The target is a heavy-metal-associated domain-containing protein from a Nitrososphaerales archaeon.

Target sequence: MVDLKEKQRIRVRIVGMDCYSCSLLLDRTLRRVKGIERVRVNYVLDTVFVEFDPSIISENDILQMIKKKTGYDAFINH

Starting nanobody, numbered sequentially along the chain: QVQLQESGGGLVQAGGSLRLSCAASGSISSRYIPGWYRQAPGKEREFVAAILLDGDTLYADSVKGRFTISRDNAKNTVYLQMNSLKPEDTAVYYCAVYYAGAGSYGYWGQGTQVTVSS

Modelled complex:
Amino acid sequence: MVDLKEKQRIRVRIVGMDCYSCSLLLDRTLRRVKGIERVRVNYVLDTVFVEFDPSIISENDILQMIKKKTGYDAFINH
Amino acid sequence: QVQLQESGGGLVQAGGSLRLSCAASGSISSRYIPGWYRQAPGKEREFVAAILLDGDTLYADSVKGRFTISRDNAKNTVYLQMNSLKPEDTAVYYCAVYYAGAGSYGYWGQGTQVTVSS
Repeated sequence: MVDLKEKQRIRVRIVGMDCYSCSLLLDRTLRRVKGIERVRVNYVLDTVFVEFDPSIISENDILQMIKKKTGYDAFINH
Repeated sequence: QVQLQESGGGLVQAGGSLRLSCAASGSISSRYIPGWYRQAPGKEREFVAAILLDGDTLYADSVKGRFTISRDNAKNTVYLQMNSLKPEDTAVYYCAVYYAGAGSYGYWGQGTQVTVSS
């Protein structure tokens, strides 16, 4: 069976992201992170889709990095 | 309440340099992320540079290596040093700060025109 688990996808909820320019900053911040391969920010829904390599970065690392670099509180609904 | 005013724009020949300043009226908390954005006629506003909360600097790919963002907290001022300017850099440049805590919001300047002639 082909191993389809090498990359993971999460939808991150961002507290209070309510402007397009704020979403551009978050998008560019995450795209430079090693291990993150795809980022799509939807500021209307306060969500960020993140595709990442779990051998390089964890879900918790992503959440902590968002808070540390941008100040947004974030969580993942599974 | 914060008001932002850009200055330093103008007309410059390709290959030249400009330094933009963004002066803030009022105190800017360390929780604000200062940044620069630009908009050319007929195009969407695009990200140029920012200073993240951990002090890391972030640049658009199109300006990396040519532009440098910095700030002087004592003067409540953010700068954008623009070197090796190209005609494609022609735009209105906006300074912005935003606060991403509870009730997140942002403040924008009115913009300053940068025109790069060939």

All structures and binding effects described here are computed predictions, not measurements.

Problem: What does A102P, in the binder's CDR3, do to the starting design?

Solution: Predicted affinity is essentially unchanged, so the starting design stays. A102 has no steady contact, and proline only grazes target G16. Binder S104 gains hydrogen bonds to target G16 and Y72, while binder E44 loses one to target Y20, so gains and losses may cancel.

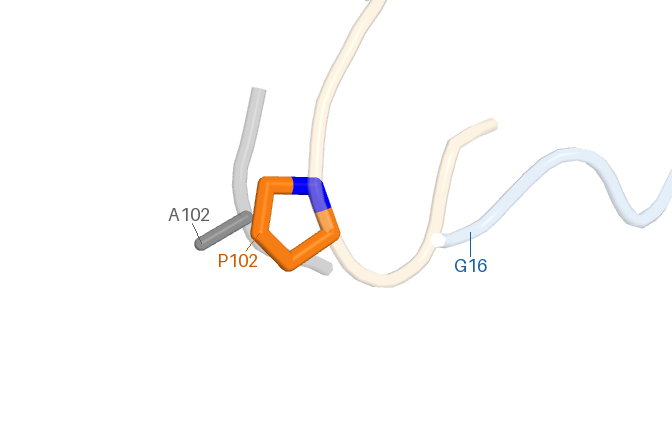
A102P near target G16, with the old side chain gray, the new one orange and target residues blue. Throughout, dashed lines are the polar contacts of just the one model drawn; a bond that most other predictions lack is treated as absent in the text.

Problem: How do L58D in CDR2 and G106D in CDR3 fare together?

Solution: They are predicted to stabilize the complex greatly, and this variant becomes the best design so far. L58 lies against target R28, T29 and R32, whereas aspartate forms salt bridges with both arginines, a natural match for this positively charged helix. G106 has no steady contact, but D106 rests on target C19 and hydrogen-bonds to S21. Binder S104 also gains backbone bonds to target G16 and D18. Neither mutation can be credited alone.

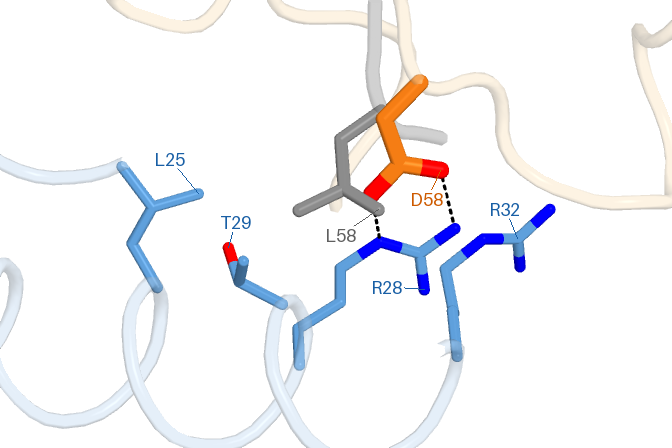
L58D with target L25, R28, T29 and R32.

Problem: What follows from S104N in CDR3?

Solution: Predicted affinity is much lower. Serine hydrogen-bonds to the backbone of target G16, D18 and C19, and to Y72. Asparagine keeps none of these bonds and only brushes D18. Polarity alone is evidently not enough, and the loop probably needs the short reach of serine's hydroxyl.

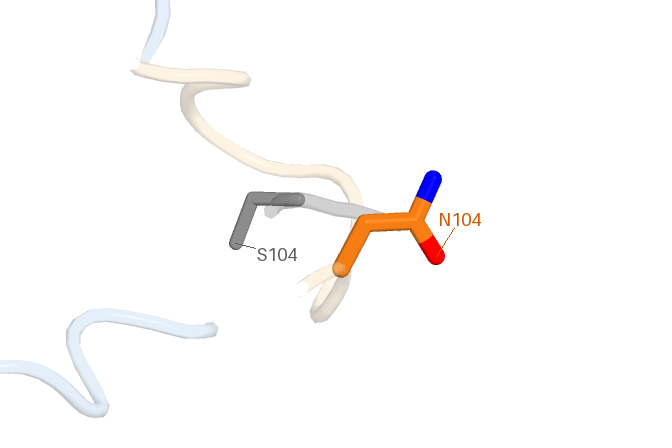
S104N, with the old binder laid onto the new pose and no target residue near enough to draw.

Problem: What happens with I33K in CDR1 and Y99H in CDR3?

Solution: The variant badly underperforms in silico, and its position on the target becomes uncertain. I33 sits against target L25 and T70, while Y99 only skims C22. A charged lysine beside a leucine and near target K69 is a plausible cause, though the histidine may contribute.

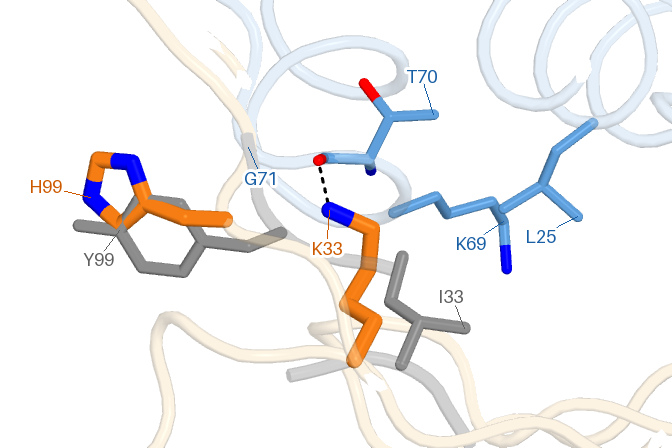
I33K and Y99H with target L25, K69, T70 and G71.

Problem: How does L52Q in CDR2 compare with the best design so far?

Solution: It is a far poorer predicted binder. L52 leans on target K69, whose long hydrocarbon stem can offer a nonpolar surface. The glutamine variant cannot be placed reliably, so its contacts are unknown, but a polar amide may suit that surface poorly.

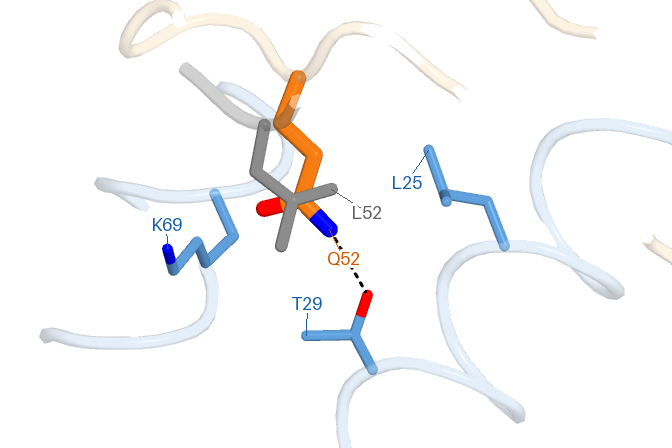
L52Q with target L25, T29 and K69.

Problem: What is the effect of D58T in CDR2 with S104G in CDR3?

Solution: The pair is predicted to destabilize the complex severely. Neutral threonine gives up the salt bridges to target R28 and R32. Glycine has no hydroxyl, and the hydrogen bonds to the target's G16–C19 loop and Y72 vanish. New contacts from binder framework Y37 to target S21 and L24 apparently cannot compensate.

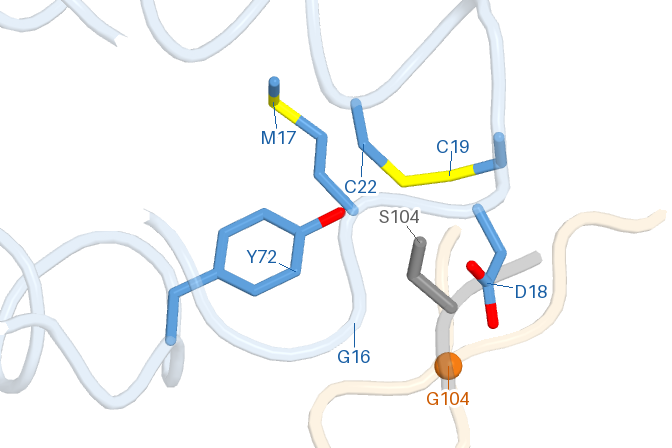
S104G with target G16, M17, D18, C19, C22 and Y72.

Problem: What does D56F in CDR2 do?

Solution: It is far inferior by the score. D56 forms a salt bridge with target K69, which an uncharged ring cannot do. No dependable arrangement emerges for the variant, suggesting that the lost charge, the added bulk or both upset the interface.

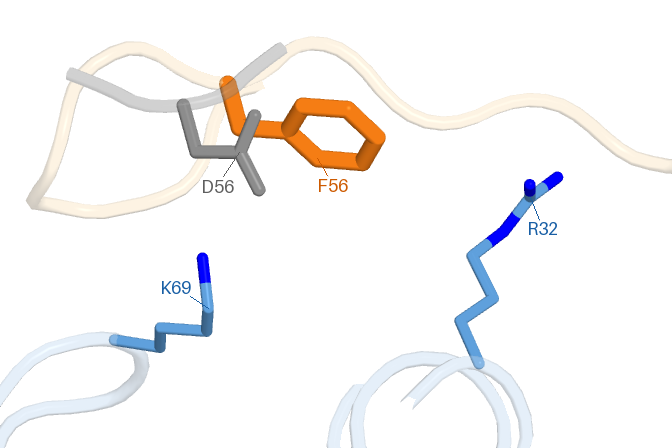
D56F with target R32 and K69.

Problem: How does Y98L in CDR3 fare?

Solution: It outperforms the best design so far in silico and takes its place. Leucine touches the same target residues as tyrosine: S21, C22 and L25. Elsewhere, binder L52 reaches target L25, binder A100 trades target G71 for T70, and binder G103 gains a backbone hydrogen bond with target G16. The smaller nonpolar side chain may let its neighbors settle more closely.

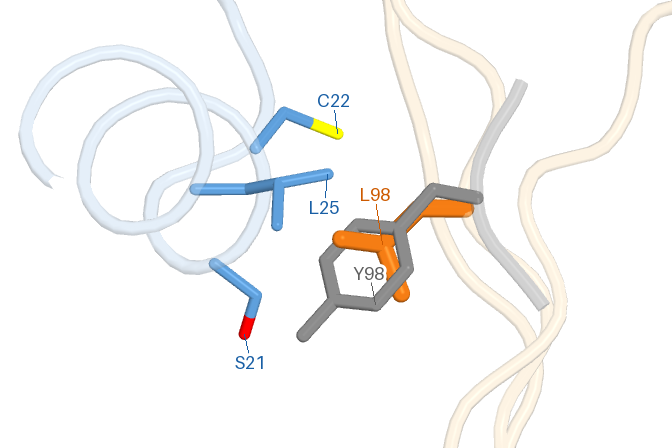
Y98L with target S21, C22 and L25.

Problem: With L58D, Y98L and G106D in place, what does S104L do?

Solution: Predicted affinity falls sharply. Leucine loses serine's hydrogen bonds and makes only glancing contact with target D18 and C19. The bond from binder G103 to target G16 goes too, so serine probably holds this stretch of CDR3 in position.

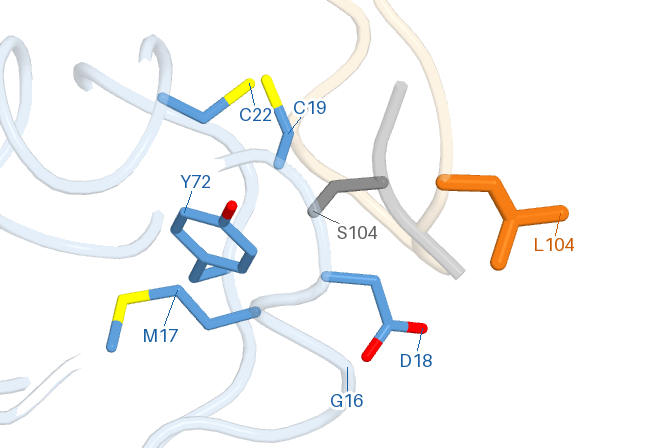
S104L with target G16, M17, D18, C19, C22 and Y72.

Problem: What comes of D56Y in CDR2 together with D106F in CDR3?

Solution: This is a much poorer predicted binder, with no trustworthy placement on the target. The rings replace the aspartate that pairs with target R32 and K69 and the one that hydrogen-bonds to target S21. Since D56F alone does comparable damage, the harm from D106F itself is unclear.

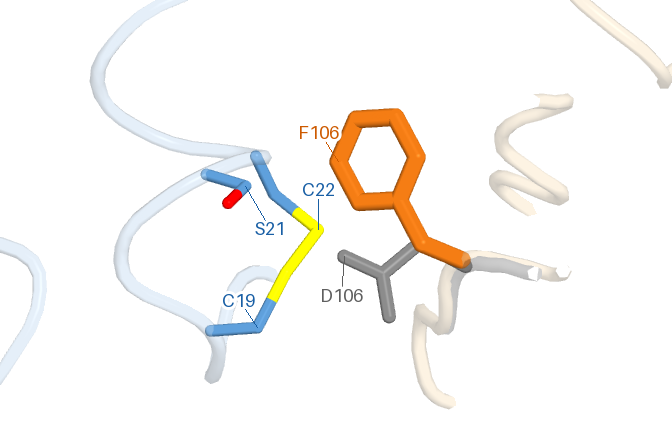
D106F with target C19, S21 and C22.

Problem: How do Y99F and Y105F, both in CDR3, affect the design?

Solution: The variant is level by the score and is not kept. Before and after, position 99 lightly touches target C22, and position 105 skims C19 and C22. Neither tyrosine hydrogen-bonds to the target, which likely makes their hydroxyls dispensable.

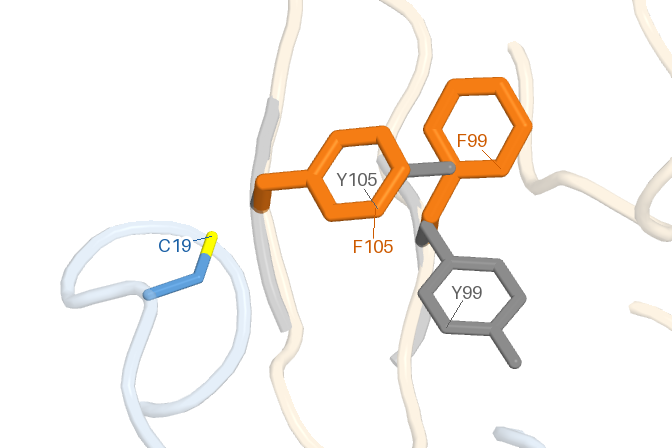
Y99F and Y105F with target C19.

Problem: What do L53R and D58L do together in CDR2?

Solution: They are predicted to destabilize the complex. R53 keeps the backbone hydrogen bond to target K69, but its side chain shifts from K69 and T70 to T70 and G71, bringing positive charge to a lysine-rich region. L58 still lies against target R28 and R32 but forms no salt bridges, and binder Y59 loses its backbone bond to target R28. Either mutation could be responsible.

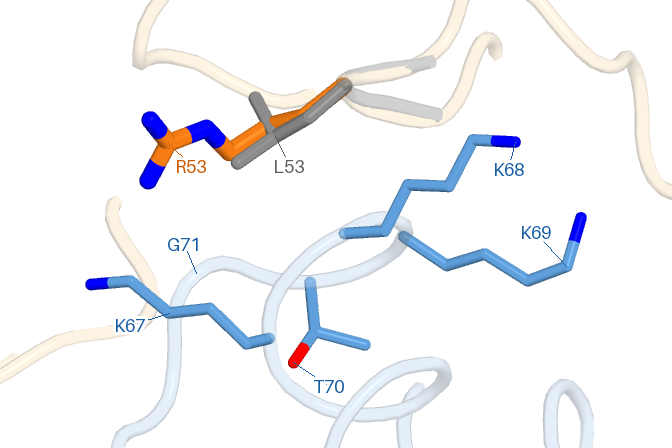
L53R with target K67, K68, K69, T70 and G71.

Problem: How does S104I in CDR3 compare?

Solution: It underperforms in silico by a wide margin. Isoleucine nestles against target G16, M17, C19, C22 and Y72, yet serine's hydrogen bonds are gone, as is the one from binder G103. Binder R31 also ends up near the like-charged target K67. Broad nonpolar contact seems a poor substitute for bonding to this loop's backbone.

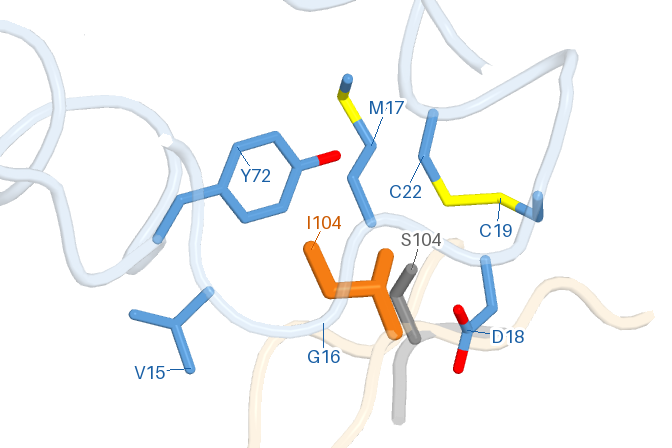
S104I with target V15, G16, M17, D18, C19, C22 and Y72.

Problem: What does R31K in CDR1 change?

Solution: Predicted affinity stays about the same, and the mutation is not carried forward. Arginine rests on target G71, while lysine has no steady partner. Binder A100 gains a backbone bond with target Y72, so the lost contact is either minor or offset.

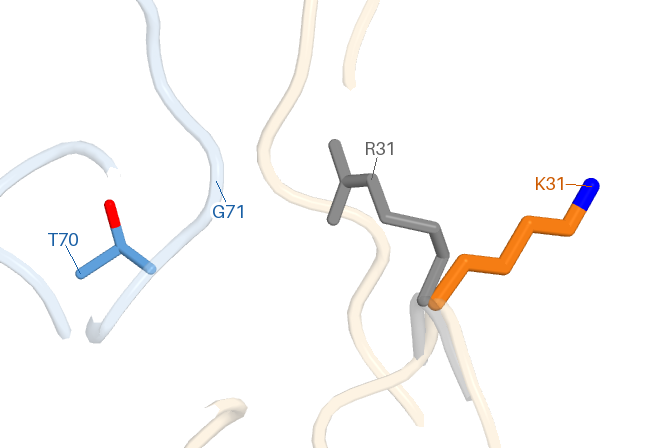
R31K with target T70 and G71.

Problem: What is the result of A100D in CDR3?

Solution: The variant is inferior by the score. Alanine fits against target T70 and Y72, but aspartate holds no lasting contact. Binder G103 and S104 lose their backbone-to-backbone bonds with target G16, and binder D106 loses its bond to target S21. A larger, charged group with no positive partner probably displaces the loop.

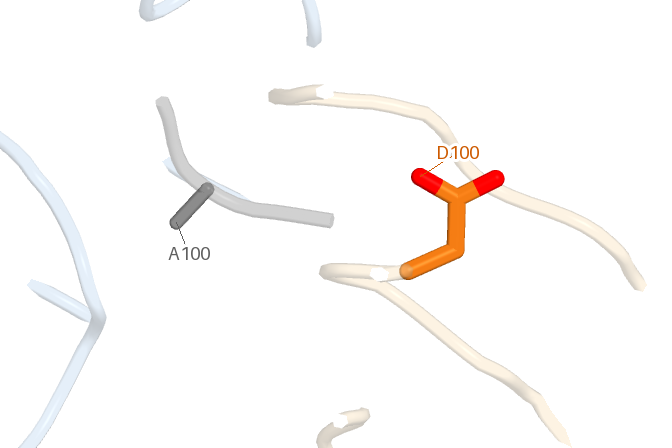
A100D, with the old binder laid onto the new pose and no target residue near enough to draw.

Problem: How do D58V in CDR2 and G101A in CDR3 perform?

Solution: Predicted affinity is lower. Valine only brushes the helix carrying target R28 and R32, losing the salt bridges, and binder Y59 again loses its bond to target R28. A101 skims target V15, G16, G71 and Y72 just as glycine does, which makes D58V the likelier cause, though it is not tested alone.

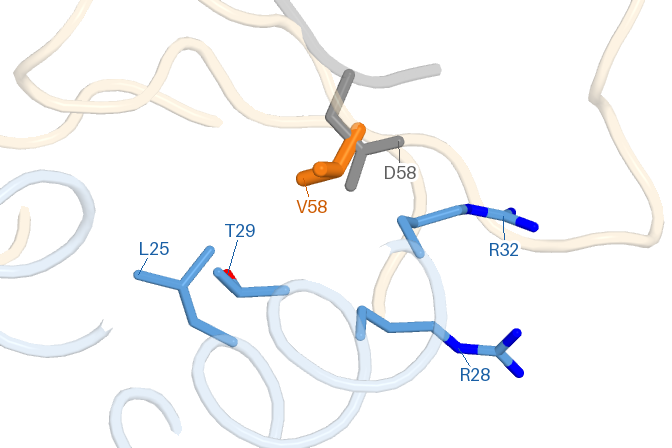
D58V with target L25, R28, T29 and R32.

Problem: What happens with D58A in CDR2 and D106P in CDR3?

Solution: The variant is a far poorer predicted binder. Alanine gives up the salt bridges and scarcely reaches target R32. Proline still rests on target C19 but drops the hydrogen bond to S21. Binder Y59 and S104 lose backbone bonds to target R28 and G16, respectively. Weakening both regions at once may explain the size of the loss.

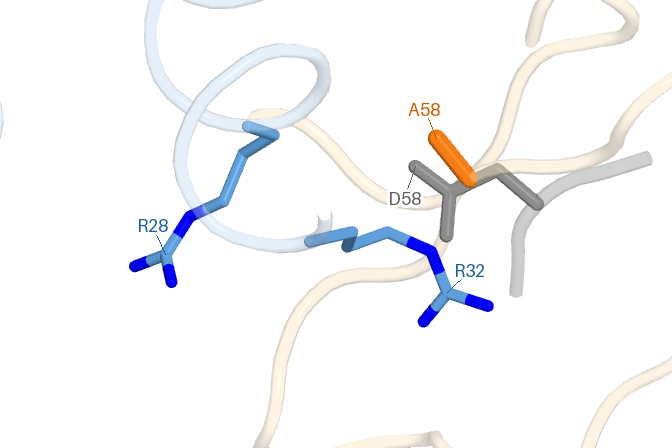
D58A with target R28 and R32.

The best design overall carries L58D, Y98L and G106D. It is a far better predicted binder than the start, and its interface is modelled with confidence.

Final sequence: QVQLQESGGGLVQAGGSLRLSCAASGSISSRYIPGWYRQAPGKEREFVAAILLDGDTDYADSVKGRFTISRDNAKNTVYLQMNSLKPEDTAVYYCAVLYAGAGSYDYWGQGTQVTVSS

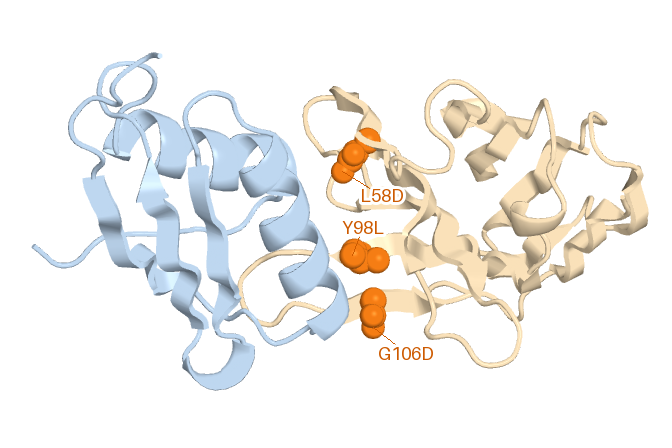
The final complex, with the target pale blue, the binder pale orange and side chains that differ from the start as orange spheres.

The predictions favor an acidic CDR2 against this target's basic helices. Binder D54 pairs with target K69, D56 with R32 and K69, and D58 with R28 and R32. Aromatic rings at 56 are disfavored, and every variant that removes D58 does worse, although each carries a second mutation. Around target L25, K69 and T70, the favored side chains are nonpolar: binder I33, L52 and L53. Glutamine at 52 is disfavored, as are, less certainly, positive charges at 33 and 53.

In CDR3, the predictions favor leucine over tyrosine at 98, against target S21, C22 and L25, and small, uncharged alanine over aspartate at 100, against target T70 and Y72. Binder D106 supplies a hydrogen bond to target S21, though its own contribution is never isolated. The clearest preference is for serine at 104, bonding to the target's G16–C19 backbone and Y72, where larger side chains are best avoided whether polar or nonpolar. Binder positions 31, 99, 102 and 105 tolerate R31K, Y99F, A102P and Y105F with little predicted effect.